# A Minibinder Against a Glutathione S-Transferase N-Terminal Domain

The starting design was an 81-residue minibinder that met its target, a glutathione S-transferase N-terminal domain-containing protein, mainly through one strand and one helix. All structures and effects described here were computed, and none was measured by experiment.

Target sequence: MSDPAITLYRLQACPFCERVVRKLDAYDLDYRSRFVEPLHSKRNVVKRVSGKRTVPAIVDENTGVTMTESANIVQYLDATYGEGS

Starting binder sequence: DNPNEMIIIVRDSEGFLRRLAKLLGRRLKEAYKKHGFHKAKPFFRLEKKEGRLRITIKGASKKAQLLTVPVLVEVLKELNQ

This is the structural model for those sequences.
């Protein structure tokens, strides 16, 4: 399988991240998980990508959008893939 | 990490910052009026960094900030990014 267009930066056993995963699965979207360092201060990759060291963060190559915060990401997925897409 | 700031990053292209600033500003104002957020005044800043455009959006409440996501998605679709 080639690279999926969507990347989700996440932690294991993170309820906010799981909310986004469930939404991605509900829309049958192909995505790659990238697990971040558990120690917040060491999350330099997600900080460079998204502007924040928080997870979840999504990078969607289909749209060019990068976004953080699970509630925002869910609204983004709904608006992008749920209505009239 | 500012909980009152929403950061969204999008691809940049020639002239895109100016078009985005105008249309997004208008549509957020309209959306806030429509949903009764008369005390919330959306503020956003656009910064070009490393070939990408960073959108920082501030609002008075999480509910008001969350409203901006579908507005932004529709604006991006209109600008055909």
């Amino acid at each position: 399988m080639s690279d999926p267009a969507i990347t989700l930066y996440r932690l294991q056993a993170c309820p906010f991240c799981e909310r986004v995963v469930r939404k991605l699965d509900a829309y049958d979207l192909d995505y790659r998980s990238r697990f971040v360092e558990p120690l917040h201060s060491k999350r330099n990759v997600v900080k460079r990508v998204s502007g924040k060291r928080t997870v979840p963060a999504i990078v969607d190559e289909n749209t060019g959008v990068t976004m953080t915060e699970s509630a925002n990401i869910v609204q983004y997925l709904d608006a992008t893939y749920g209505e009239g897409s | 990490d500012n909980p009152n700031e929403m950061i969204i990053i999008v691809r940049d292209s020639e002239g895109f910052l100016r078009r985005l600033a105008k249309l997004l500003g208008r549509r957020l104002k309209e959306a806030y009026k429509k949903h009764g957020f008369h005390k919330a005044k959306p503020f956003f800043r656009l910064e070009k960094k490393e070939g990408r455009l960073r959108i920082t959006i501030k609002g008075a409440s999480k509910k008001a900030q969350l409203l901006t996501v579908p507005v932004l998605v529709e604006v991006l679709k209109e600008l055909n990014q």

The binder's first strand paired with a target strand, with backbone hydrogen bonds from binder Ile9 to target Thr66 and from binder Arg11 to target Gly64. Binder Ile7, Ile8 and Ile9 rested against target Lys52, Met67 and Ser50, respectively. The binder's second helix laid Leu66, Val69 and Val73 along the target helix running through Ala71, Asn72, Gln75, Tyr76 and Ala79. Each candidate was made from, and compared with, the best design so far, called the current lead.

## The first strand and second helix

Carrying histidine in place of binder Ile7, the complex was predicted to be far less stable than the starting design. Histidine still touched target Lys52, but the hydrogen bonds from binder Glu5 to that lysine and from binder Arg11 to the backbone of target Glu61 disappeared. Binder Val69 also left target Met67, although binder Val10 gained contact with target Val65. A flat, polar ring probably suited the lysine's hydrocarbon stem less well than isoleucine, unsettling the strand.

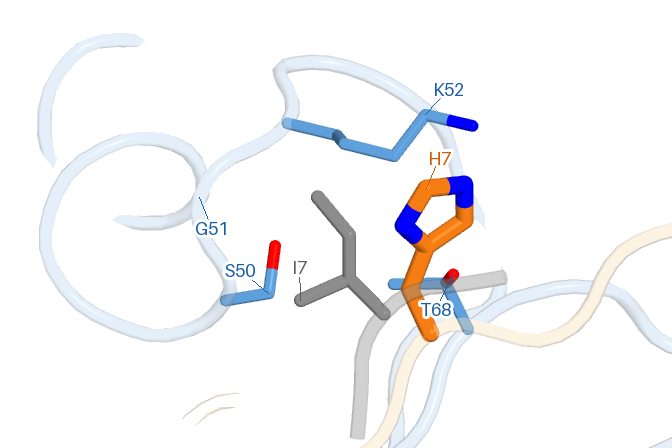
Histidine (orange) in place of binder Ile7 (gray), with target Ser50, Gly51, Lys52 and Thr68 in blue. Here and below, any dashes link polar atoms that lie close in one sampled model; some don't hold up in repeat predictions, and the text doesn't count them.

Applied together to the starting design, valine in place of Ile9 and arginine in place of Val73 were predicted to disfavor binding strongly. The complex could no longer be modelled reliably, so the new contacts were unknown. Valine may have been too short to cover target Ser50, or the long, charged arginine may have fitted poorly against target Tyr76 and Ala79. Neither replacement could be blamed alone.

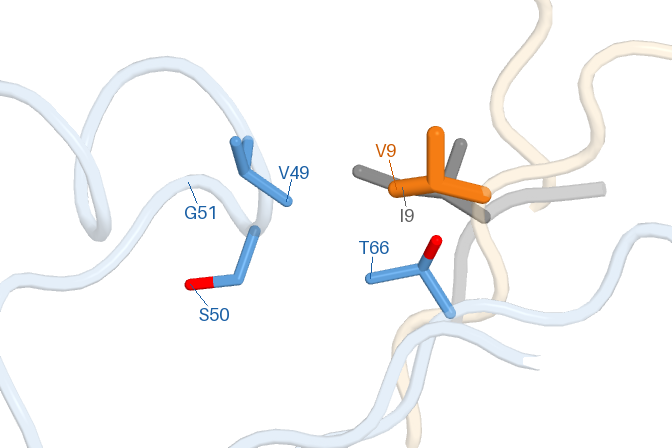
Valine in place of binder Ile9, with target Val49, Ser50, Gly51 and Thr66.

The candidate with leucine in place of Ile8 was predicted to bind the target far worse. The side chain moved from target Met67 to Val65, and binder Asp1, Glu5 and Arg11 each lost a contact, while binder Leu66 gained a backbone hydrogen bond to target Gln75. Isoleucine branches next to the backbone and favors strands, whereas leucine branches one carbon farther out, so shape probably mattered more than hydrophobicity alone. The starting design remained the current lead.

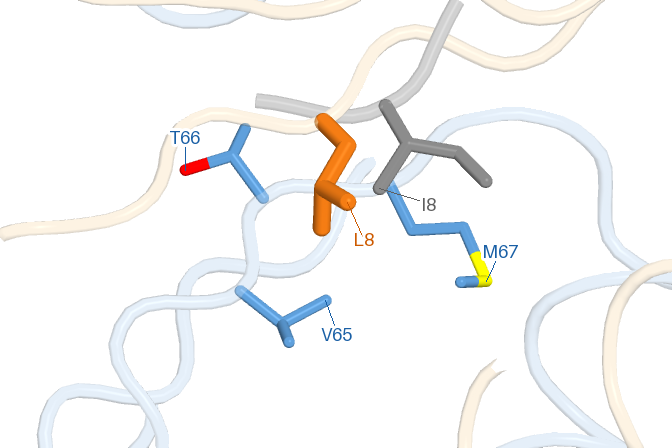
Leucine in place of binder Ile8, with target Val65, Thr66 and Met67.

## The two helices

For binding to the target, lysine in place of Glu30 was predicted to be beneficial. Neither side chain at this first-helix position made lasting contact with the target, and binder Met6 and Leu66 actually lost their packing against target Asn72 and Gln75, respectively. The contacts therefore did not explain the gain, although the charge reversal might have acted at a distance or within the binder. This candidate became the current lead.

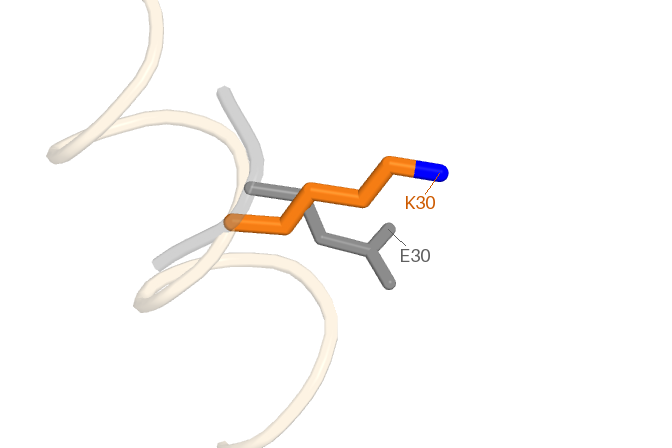
Lysine in place of binder Glu30, with no target residue near enough to be drawn.

With asparagine in place of Leu17 and isoleucine in place of Leu66, the binder gained predicted affinity. Position 17, in the first helix, stayed clear of the target before and after. At binder position 66, leucine had touched target Ala71 and Asn72, whereas isoleucine touched Ala71 and Gln75. Its different branching may have fitted this helical surface better, but the two effects were not separated. Both replacements were carried forward.

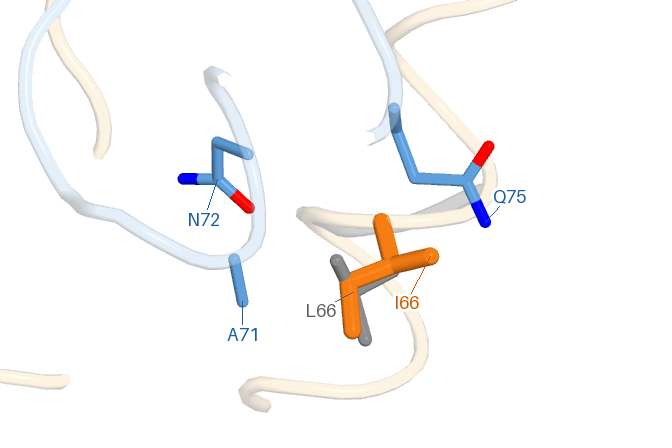
Isoleucine in place of binder Leu66, with target Ala71, Asn72 and Gln75.

## The third strand, second helix and a loop

Carrying glutamate in place of binder Arg52, the complex appeared less stable in the model than the current lead. From the third strand, arginine had hydrogen-bonded to the backbone of target Val49, while glutamate made no lasting contact. A backbone carbonyl needs a hydrogen-bond donor, which arginine supplies and a negatively charged carboxylate cannot. That difference probably accounted for the loss, and arginine was retained.

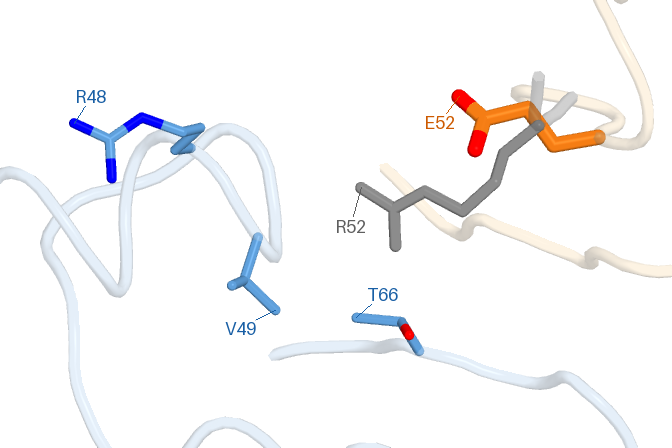
Glutamate in place of binder Arg52, with target Arg48, Val49 and Thr66.

Applied to the current lead, leucine in place of Val73 was predicted to disfavor binding sharply. Valine had touched both target Tyr76 and Ala79, but leucine kept only the tyrosine. Along the same helix, binder Gln65 lost its hydrogen bond to target Asn72, binder Val69 left target Met67, and binder Lys77 released the backbone of target Ala79. The larger side chain may have wedged the helices apart. That would also fit the earlier candidate containing arginine here, and valine stayed.

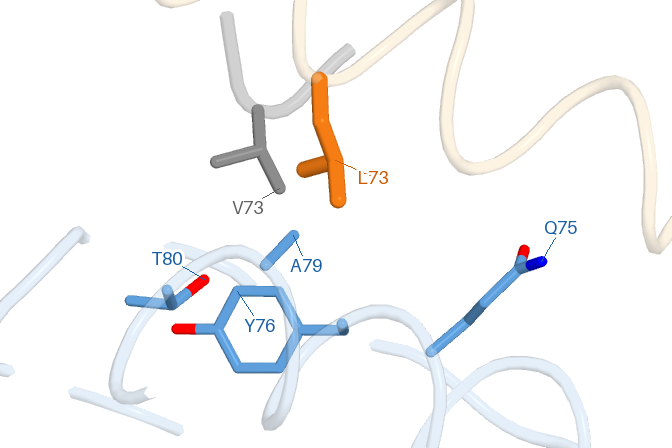
Leucine in place of binder Val73, with target Gln75, Tyr76, Ala79 and Thr80.

The candidate with tyrosine in place of Glu50 was predicted to bind the target better. This loop position had no persistent target contact with either side chain. Elsewhere, binder Ile9 gained packing against target Thr66, while binder Arg11 lost its hydrogen bond to target Glu61 and its packing against target Gly64. The strand may have settled differently, but the contacts offered no clear cause. This candidate became the current lead.

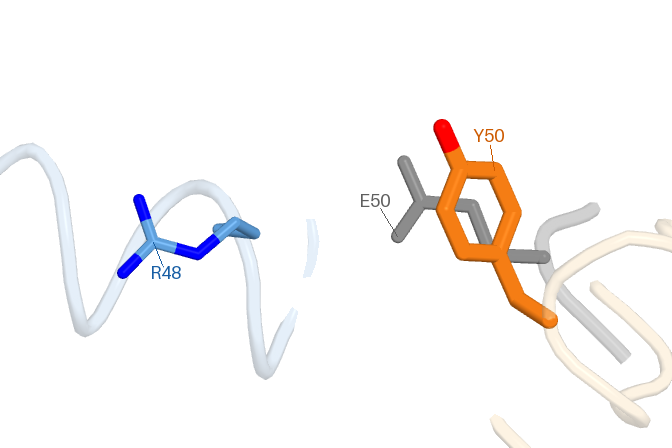
Tyrosine in place of binder Glu50, with target Arg48.

## The amino terminus, helices and first strand

For binding to the target, lysine in place of Asp1 was predicted to be neutral. Aspartate had formed a salt bridge with target Lys52 in the starting design, but in the current lead it only grazed target His40, Lys52, Arg53 and Thr54. Lysine made no lasting contact, suggesting that a mobile terminus could simply avoid this positively charged patch. The current lead was unchanged.

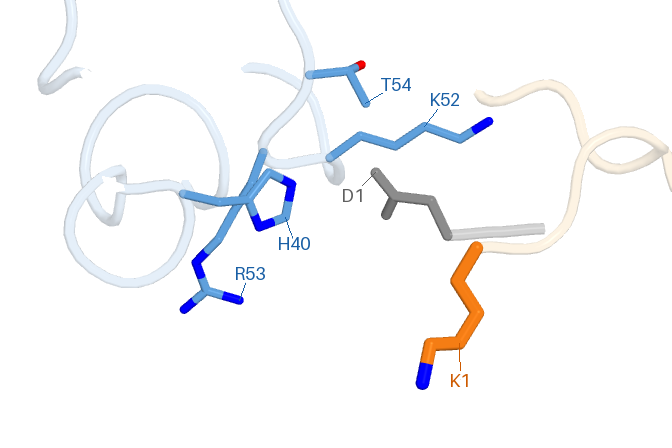
Lysine in place of binder Asp1, with target His40, Lys52, Arg53 and Thr54.

With asparagine in place of His35, the binder kept its predicted affinity. Both are polar, and neither engaged the target from this position in the first helix, so there was apparently little to gain or lose. The replacement was not adopted.

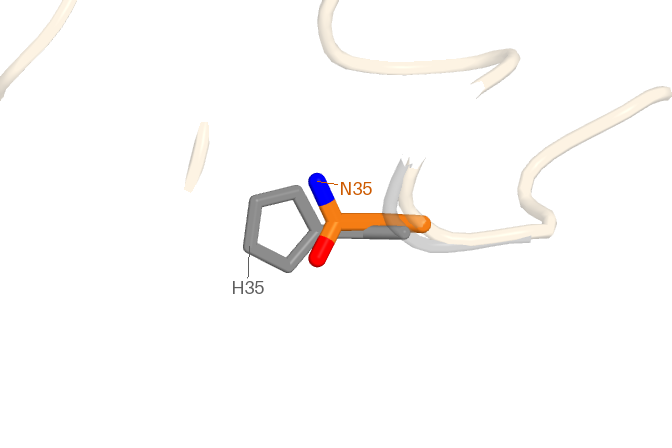
Asparagine in place of binder His35, with no target residue close enough to show.

Carrying leucine in place of binder Pro70, the complex was computed to be about as stable as the current lead. Both residues lay against target Gln75. Leucine usually suits a helix better than proline, but here either seemed to provide adequate nonpolar surface, and proline remained.

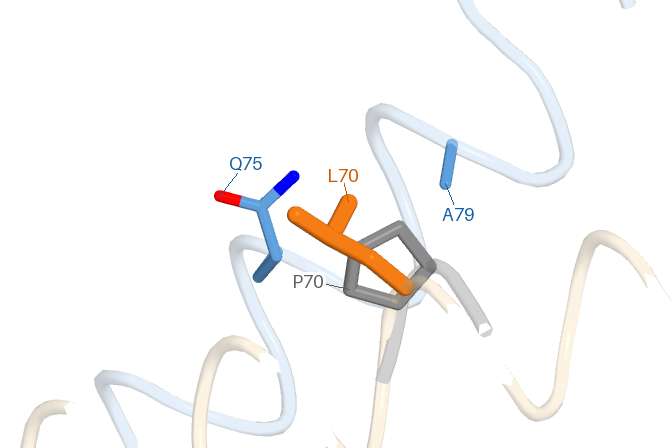
Leucine in place of binder Pro70, with target Gln75 and Ala79.

Applied to the current lead, methionine in place of Arg11 was predicted to leave binding essentially unchanged. The hydrogen bond to target Gly64 joined two backbones and survived the change of side chain. Arginine had already lost its other contacts, which probably made its charge dispensable. Methionine was not carried forward.

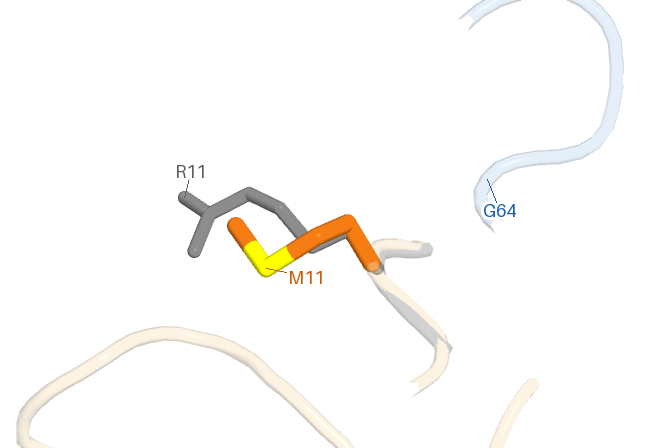
Methionine in place of binder Arg11, with target Gly64.

The candidate with asparagine in place of Asp1 and glutamine in place of Val69 was predicted to bind about as well as the current lead. Asparagine made no lasting contact, while glutamine kept valine's partners, target Met67, Asn72, Gln75 and Tyr76. Binder Val73 gained target Thr80, but binder Met6, Ile9 and Pro70 each lost a packing contact. The partly polar site may have accommodated an amide, although offsetting effects could not be excluded. Neither replacement was kept.

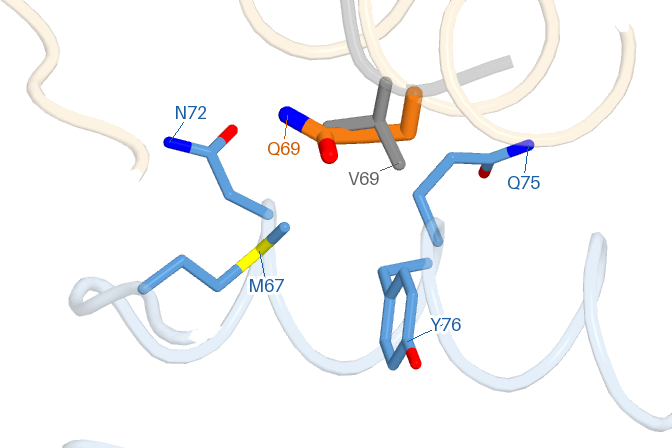
Glutamine in place of binder Val69, with target Met67, Asn72, Gln75 and Tyr76.

## The amino terminus and second helix

For binding to the target, tyrosine in place of Asp1 was also predicted to be neutral. The ring rested on target Thr54, where aspartate had only brushed the surrounding loops. An added contact at a flexible chain end evidently counted for little, and aspartate stayed.

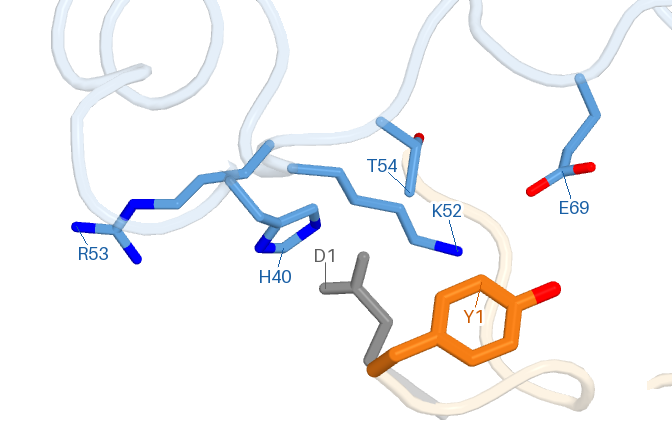
Tyrosine in place of binder Asp1, with target His40, Lys52, Arg53, Thr54 and Glu69.

With valine in place of Asn2, the binder's predicted affinity was about the same. Asparagine had only skimmed target Lys52, and valine formed no lasting contact. The extra hydrophobicity apparently found no partner, and the replacement was set aside.

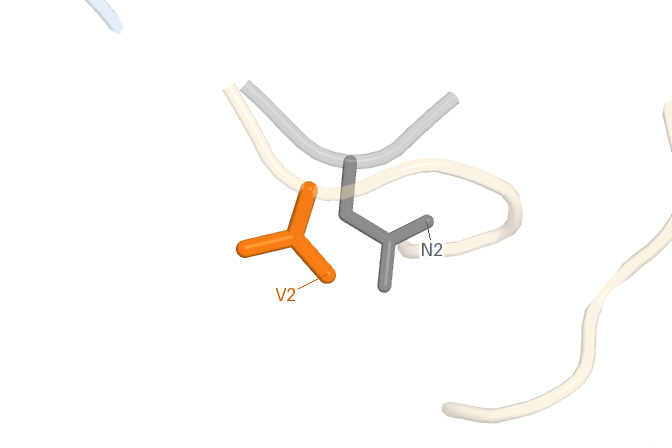
Valine in place of binder Asn2, with no target residue within drawing range.

Carrying isoleucine in place of binder Leu76, the complex appeared as stable in the model as the current lead. From the second helix, both isomers made only glancing contact with target Val65. The fit was probably too loose for branching to matter, and leucine was retained.

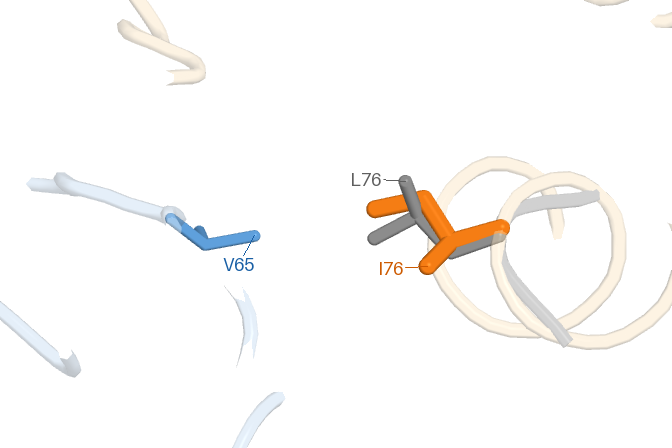
Isoleucine in place of binder Leu76, with target Val65.

Applied to the current lead, histidine in place of Ile66 and methionine in place of Leu76 were together predicted to be neutral for binding. Histidine kept contact with target Ala71 and Gln75 and added a backbone hydrogen bond to Gln75, but left Asn72. The longer methionine reached target Val65, while binder Pro70 lost target Gln75. These gains and losses may have cancelled, and neither replacement was adopted.

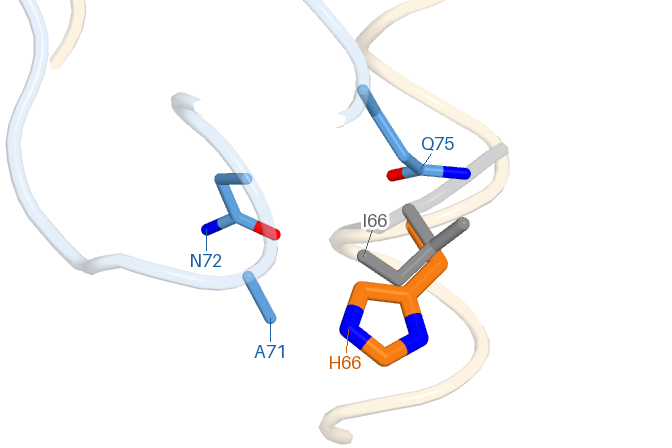
Histidine in place of binder Ile66, with target Ala71, Asn72 and Gln75.

## What the target asks of a binder

The best design carried Asn17, Lys30, Tyr50 and Ile66. Its interface was modelled with confidence, and it was predicted to bind far better than the starting design. Of these four residues, only Ile66 made lasting contact with the target, so direct contacts explained little of the improvement.

Final binder sequence: DNPNEMIIIVRDSEGFNRRLAKLLGRRLKKAYKKHGFHKAKPFFRLEKKYGRLRITIKGASKKAQILTVPVLVEVLKELNQ

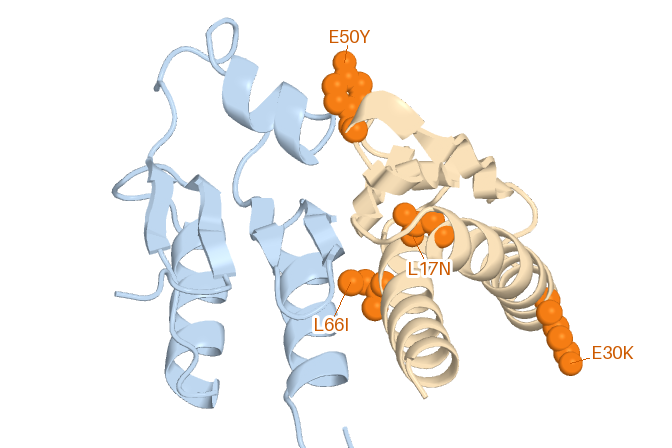
The whole final complex, with the target in pale blue, the binder in pale orange and the side chains that differ from the start as orange spheres.

The predictions favored a binder strand paired with target Gly64 and Thr66, with isoleucine at binder position 7 against target Gly51 and Lys52, and at position 8 against target Met67. Ile9 covered target Ser50 and Thr66, although it was never varied alone. They also favored a compact valine at binder position 73, against target Tyr76 and Ala79, and a hydrogen-bond donor such as arginine at binder position 52, facing the target backbone around Arg48 and Val49.

Binder positions 66, 69 and 70 completed the helical contact, but seemed more tolerant of changes in shape or, in paired replacements, polarity. Binder positions 1, 2, 11, 35 and 76 showed little preference among the side chains tried. The changes the predictions argued against were histidine at binder position 7, leucine at 8, an acidic side chain at 52 and added bulk at 73.